Q: Which surface of the target does the binder cover? The target is a TonB C-terminal domain-containing protein from Microvirga, and the binder is an 81-residue minibinder.

Target sequence: MFVLMGAIPAQALSKSEKTALVGILVAQIARCYSPAPGQTEAAIIKLHLERNGSVADLQVLEPQPNSETNQAVIQAAERAIRRCAHFEIPAKFGASYDLWKRVTIQLGR

Starting binder: MSEEDIEILREYEDMLRKYGPMAHVELDSEGEDRFLLARKLLRYLEEDGSPEVRRLARRFKETGDPDIFEELIEAVEAEQQ

A: It covers an exposed strand edge, which pairs with a binder strand, and the largely hydrophobic helix face beside it. Charged residues line the rim. All structures and outcomes here are computed rather than measured, with each effect based on a prediction model's score for the interface.

Q: What does Tyr12Ser/Tyr19Thr do to the binder?

A: Tyr12 hydrogen-bonds to target Gln106, while Tyr19 bonds to the backbone of target Thr19 and covers Val22, Gly23 and Val26 on that helix. Predicted affinity falls. The candidate has no reliable placement, perhaps because short side chains cannot replace the rings.

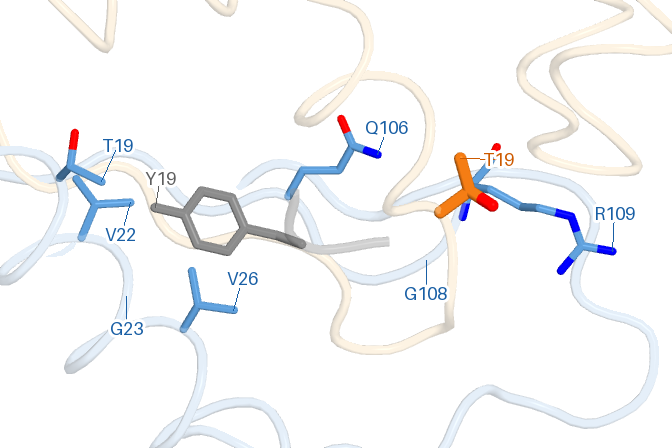
Tyr19Thr, overlaid on the earlier pose near target Thr19, Val22, Gly23 and Val26, with the old side chain gray, the new one orange and target residues blue. Only one of the repeated predictions is pictured each time, with dashes for its possible hydrogen bonds; the text follows the consensus of the predictions, so the two can differ.

Q: What about Met15Leu/Lys61Asp?

A: Met15 grazes target Val22, and Lys61 forms a salt bridge with target Glu41. This candidate is inferior by the score. Its pose is uncertain, but an aspartate would plausibly repel that glutamate.

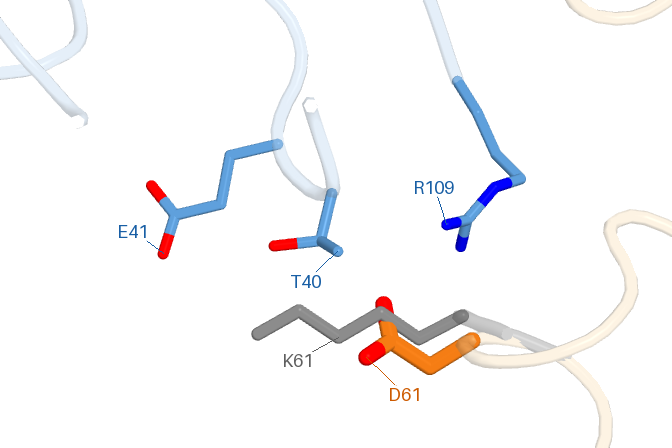
Lys61Asp beside target Thr40, Glu41 and Arg109.

Q: And Asp28Thr/Arg43Glu?

A: Asp28 pairs with target Lys46 and hydrogen-bonds to target Arg102 and Thr104, while Arg43 pairs with target Glu62. The modelled interface deteriorates. No dependable pose emerges, possibly because both charge pairs are removed.

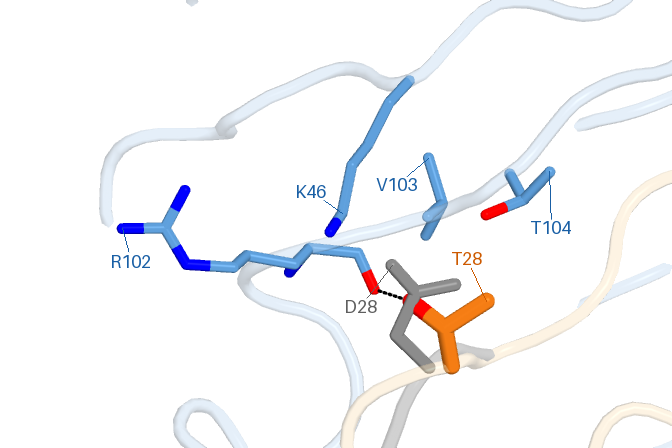
Asp28Thr with target Lys46, Arg102, Val103 and Thr104.

Q: How does Tyr12Asn/Met22Arg fare?

A: Tyr12 bonds to target Gln106, and Met22 rests on target Pro35 and Gly108, sharing a backbone bond with the latter. Predicted affinity decreases. The placement is too doubtful to reveal which mutation is responsible.

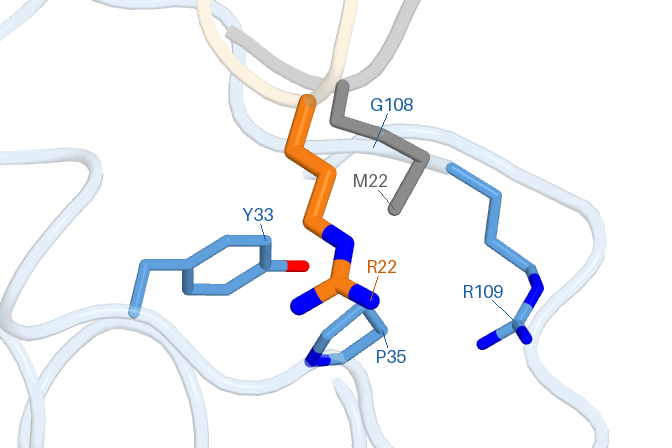
Met22Arg near target Tyr33, Pro35, Gly108 and Arg109.

Q: What happens with Leu27Phe/Arg43Asp?

A: Leu27 lies against target Val22 and Trp100, and Arg43 bridges to target Glu62. The candidate is inferior by the score, so the starting design remains the current lead. The pose is unresolved, though facing one acid with another is a plausible cost.

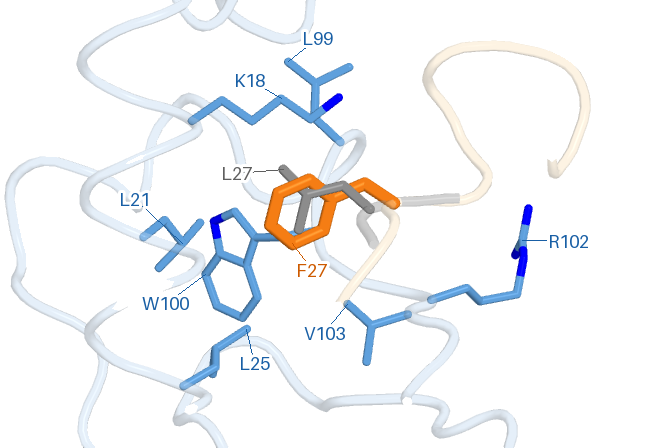
Leu27Phe among target Lys18, Leu21, Leu99 and Trp100.

Q: What about Tyr19Phe/Glu26Arg?

A: Tyr19 covers the target helix and bonds to its Thr19 backbone, while Glu26, in the binder strand, pairs backbones with target Thr104. Predicted affinity rises, making this the current lead. Phe19 keeps the packing without the hydrogen bond, and Arg26 keeps the pairing. The hydroxyl seems dispensable, but the contacts do not explain the gain.

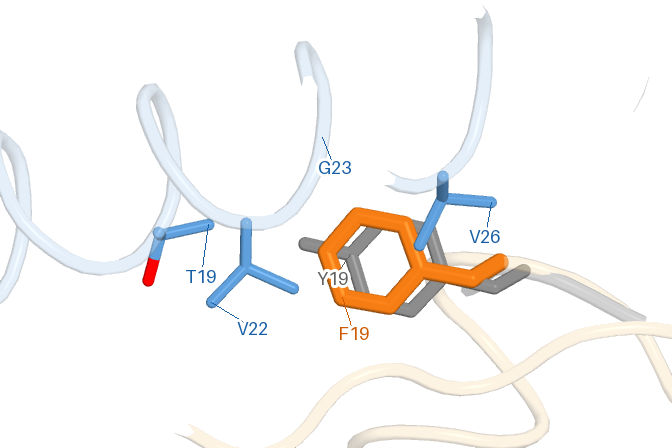
Tyr19Phe against target Thr19, Val22, Gly23 and Val26.

Q: From there, what does Tyr12His/Arg26Phe do?

A: Tyr12 bonds to target Gln106, and Arg26 to the backbone of target Thr104. The modelled interface deteriorates. Both bonds vanish and binder Phe19 leaves the target helix, although binder Glu32 gains a bond to Thr104. Such scattered changes suggest that the binder shifts.

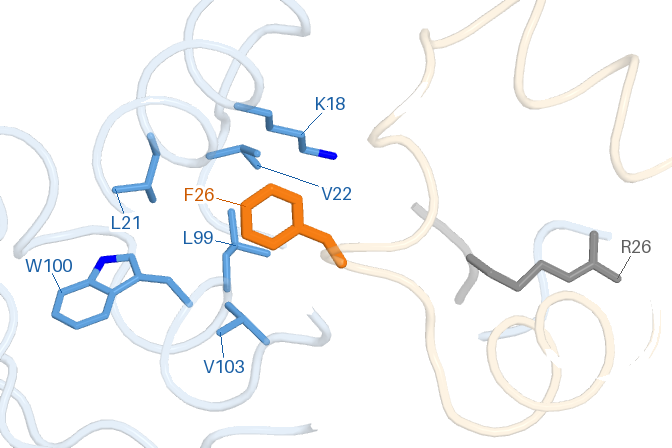
Arg26Phe, with the old binder overlaid on the new pose, near target Val22, Trp100 and Val103.

Q: And Met22Ile/Ser29Glu/Lys61Arg?

A: Met22 contacts target Pro35 and Gly108, Ser29 bonds to the backbone of target Leu99, and Lys61 pairs with target Glu41. Predicted affinity falls. Ile22 reaches target Tyr33 and Glu29 pairs with target Lys18, but the Glu41 bridge disappears, as do the bonds from binder Asp28 to target Thr104. Those losses probably outweigh the gains.

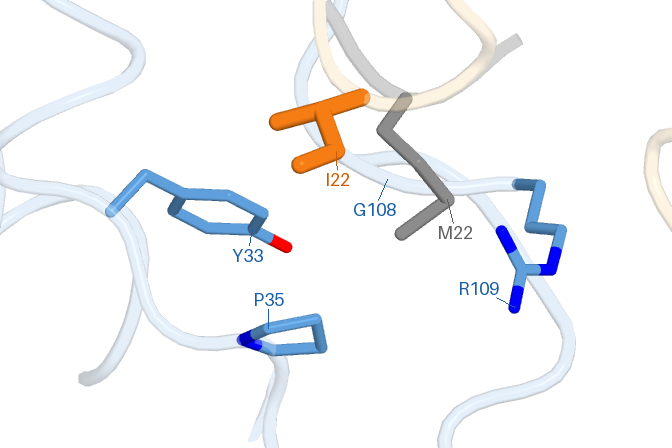
Met22Ile near target Tyr33, Pro35 and Gly108.

Q: How about Met22Arg/Glu62Met?

A: Met22 touches target Pro35 and bonds to target Gly108, while the backbone of binder Glu62 bonds to target Arg109. Predicted affinity is essentially unchanged, and the current lead stays. Both bonds survive, likely because they use the binder's backbone, and Arg22 trades the Pro35 contact for a bond to the backbone of target Tyr33.

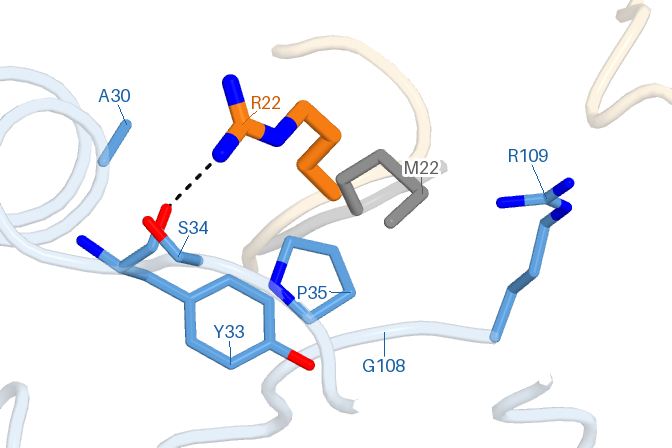
Met22Arg with target Tyr33, Ser34, Pro35 and Gly108.

Q: What comes of Ala23Leu/Phe35Gln/Leu36Val?

A: Ala23 just reaches target Val26, Ile29, Gln106 and Leu107. In the binder's second helix, Phe35 covers target Thr104 and Gln106, and Leu36 meets target Ile44. Predicted affinity decreases sharply. No trustworthy pose remains; leucine may crowd the strand, or the smaller helix residues may sacrifice packing.

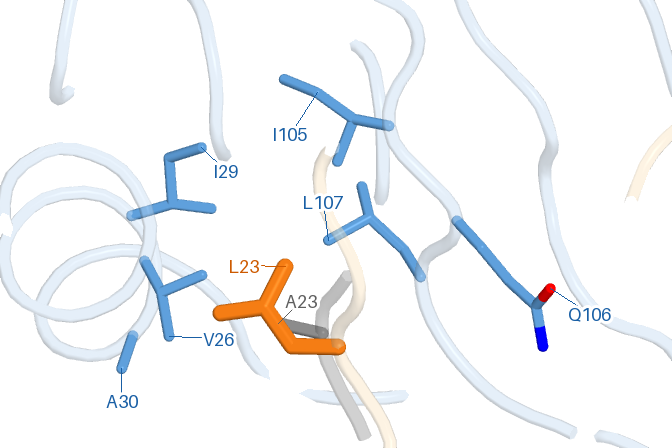
Ala23Leu facing target Val26, Ile29, Ala30 and Leu107.

Q: And Ser29Tyr/Lys61Glu?

A: Ser29 sits against target Leu99, and Lys61 bridges to target Glu41. The candidate is far inferior by the score. It cannot be placed with confidence, and either the charge reversal or a bulky ring in the loop could be responsible.

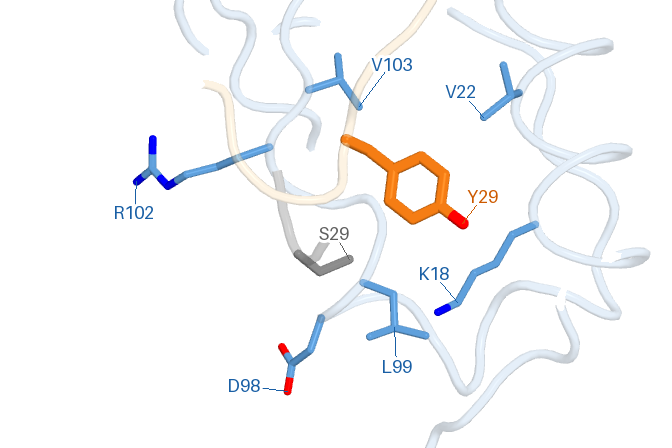
Ser29Tyr, overlaid on the earlier pose, near target Lys18, Asp98 and Leu99.

Q: What does Leu27Tyr/Glu30Asp do?

A: Leu27 touches target Lys18, Val22 and Trp100, and Glu30 forms a salt bridge with that same lysine. The modelled interface improves greatly, and this becomes the current lead. Tyr27 adds packing on target Leu21 and Leu99 and hydrogen bonds to the backbone of target Lys18 and Val22. Asp30 keeps the bridge, though binder Ser29 releases Leu99. A ring with a polar tip may suit this pocket, but the two mutations are not separated.

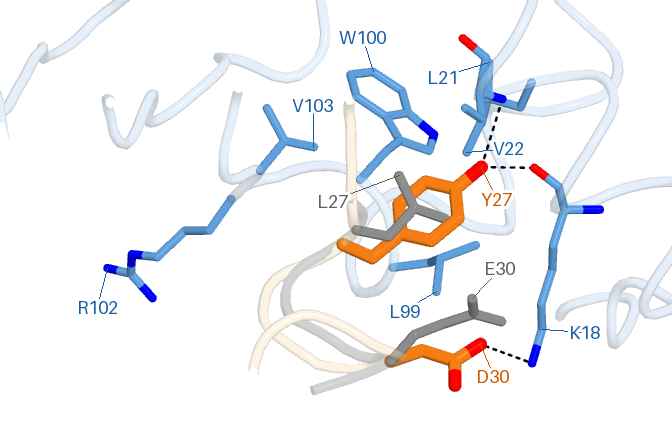
Leu27Tyr/Glu30Asp among target Lys18, Leu21, Val22, Leu99 and Trp100.

Q: How does His24Gln/Lys61Arg compare?

A: His24 pairs backbones with target Gln106 and leans on it, while Lys61 bridges to target Glu41. Predicted affinity falls. Gln24 preserves its contacts, but Arg61 loses the bridge, and binder Asp28 switches from target Lys46 to target Lys18. Positive charge alone seems insufficient at position 61.

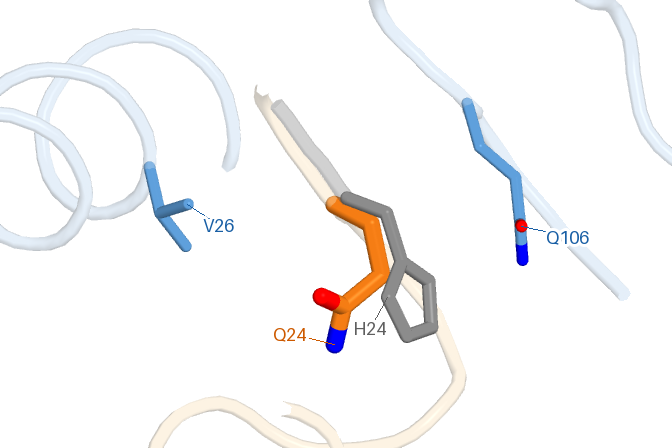
His24Gln beside target Val26 and Gln106.

Q: What about Phe19Tyr/Val25Leu/Arg43Met?

A: Phe19 lies on the target helix, Val25 nestles among target Leu25, Val26, Val103 and Ile105, and Arg43 pairs with target Glu62. The modelled interface deteriorates severely, leaving no credible pose. Since the starting design accommodates Tyr19, crowding at 25 or the lost charge at 43 seems the likelier cause.

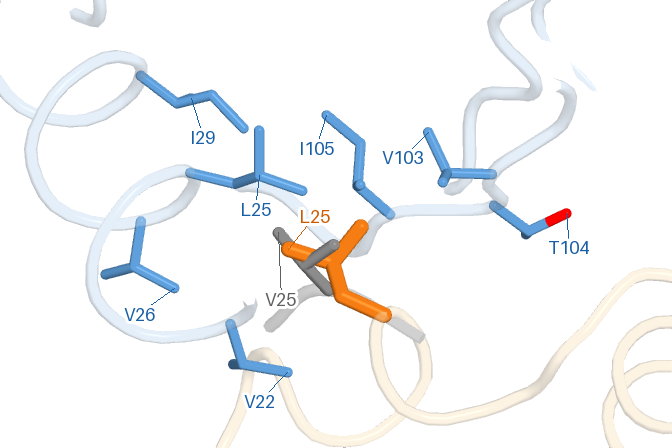
Val25Leu among target Leu25, Val26, Val103 and Ile105.

Q: And Met22Leu/Arg39Gln?

A: Met22 bonds to target Gly108 and touches target Arg109. Arg39 rests on target Ile44, pairs with target Glu62 and bonds to target Gln106. Predicted affinity falls steeply. The new residues retain only the hydrogen bonds. As position 22 tolerates arginine in an earlier candidate, losing the reach and charge of Arg39 may matter more.

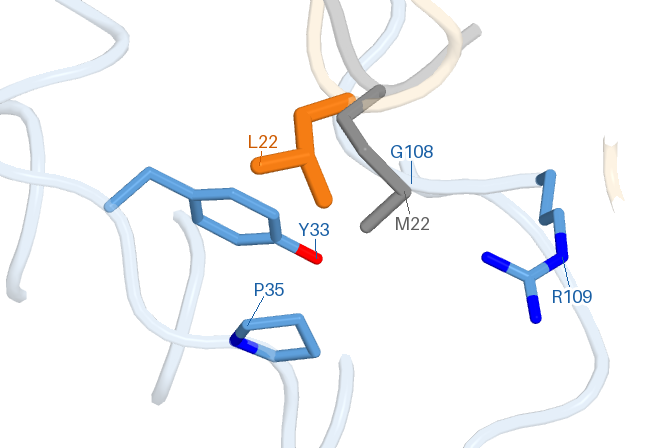
Met22Leu near target Pro35, Gly108 and Arg109.

Q: What happens with Phe19Leu/Asp28Glu?

A: Phe19 covers target Thr19, Val22 and Gly23, while Asp28 links target Lys46, Arg102, Val103 and Thr104. By the score, this candidate is far inferior. Leu19 touches target Val22 and Val26, and Glu28 keeps the Lys46 bridge but loses the Thr104 bonds. The longer acid probably fits that network poorly, and losing the ring may add to the cost.

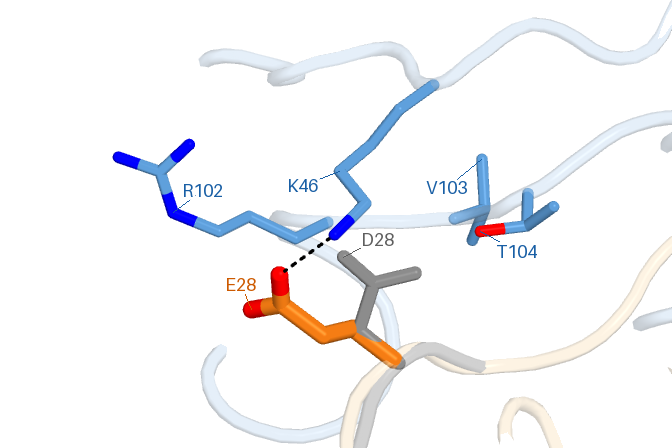
Asp28Glu with target Lys46, Arg102, Val103 and Thr104.

Q: How does Ala23Val/His24Gln/Tyr27Leu fare?

A: Ala23 skims target Val26, Ile29, Gln106 and Leu107, His24 pairs with target Gln106, and Tyr27 fills the pocket by target Trp100. Predicted affinity increases, so this becomes the current lead. Val23 packs against target Val26, Ile29, Ala30 and Leu107, Gln24 keeps the pairing, and Leu27 touches target Leu21, Val22 and Trp100 without the tyrosine's bonds. Fuller hydrophobic packing at 23 is a plausible reason, though no candidate isolates it.

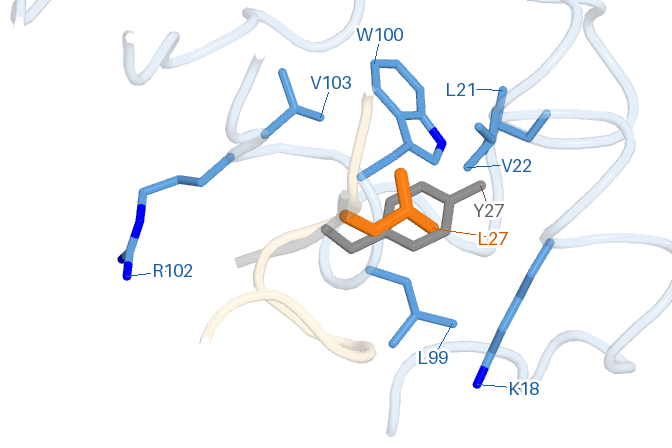
Tyr27Leu among target Leu21, Val22 and Trp100.

Q: What about Pro21Glu/Arg39Asn/Glu62Tyr?

A: Pro21 contacts target Gln106 and Arg109, Arg39 contacts target Ile44 and Gln106, and the backbone of binder Glu62 bonds to target Arg109. Predicted affinity decreases greatly. All three replacements make only glancing contact, and binder Tyr12 loses its bond to Gln106. A looser loop and a shorter side chain at 39 could both contribute.

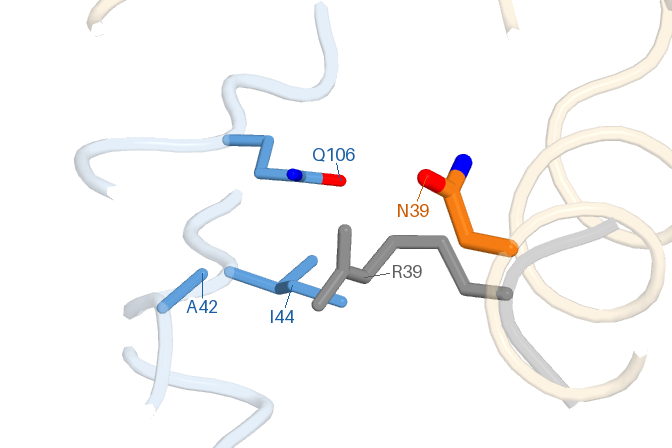
Arg39Asn near target Ala42, Ile44 and Gln106.

Q: Which design is best overall?

A: The one carrying Tyr19Phe/Ala23Val/His24Gln/Glu26Arg/Glu30Asp, with position 27 back at leucine. It is far superior to the start by the score, and its interface is predicted with confidence.

Final binder: MSEEDIEILREYEDMLRKFGPMVQVRLDSDGEDRFLLARKLLRYLEEDGSPEVRRLARRFKETGDPDIFEELIEAVEAEQQ

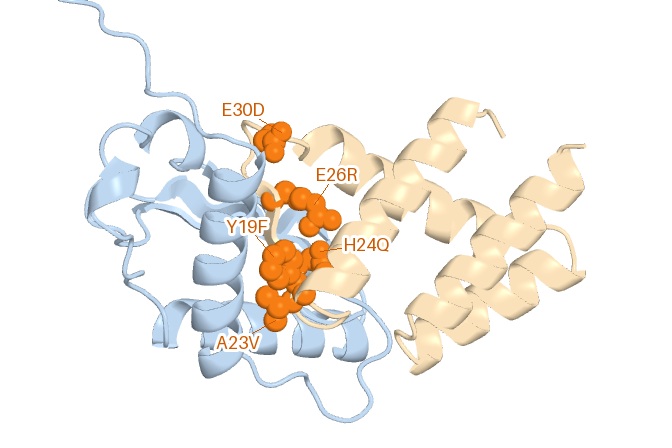
The final complex, with the target pale blue, the binder pale orange and side chains that differ from the start as orange spheres.

Q: So what does this target want from a binder?

A: The predictions favor backbone pairing from binder positions 22, 24, 26 and 28 to target Gly108, Gln106, Thr104 and Arg102. Side chains at the first three have some freedom. Toward the target helix, they favor fitted hydrophobic residues: phenylalanine at 19, valine at 23 and 25, and leucine or tyrosine at 27. Binder Tyr12, Pro21 and Phe35 gather around target Gln106.

At the rim, they favor binder Asp28 for target Lys46 and Thr104, an acid at 30 for target Lys18, arginine at 39 for target Ile44 and Gln106, arginine at 43 for target Glu62, and lysine at 61 for target Glu41.

Because the mutations come in groups, each single preference is an inference. With that caution, the predictions argue against reversing the rim charges, swapping Asp28 or Lys61 even for a like charge, shortening Arg39, putting leucine at 23 or 25, and giving up the aromatic rings at 12, 19 and 35.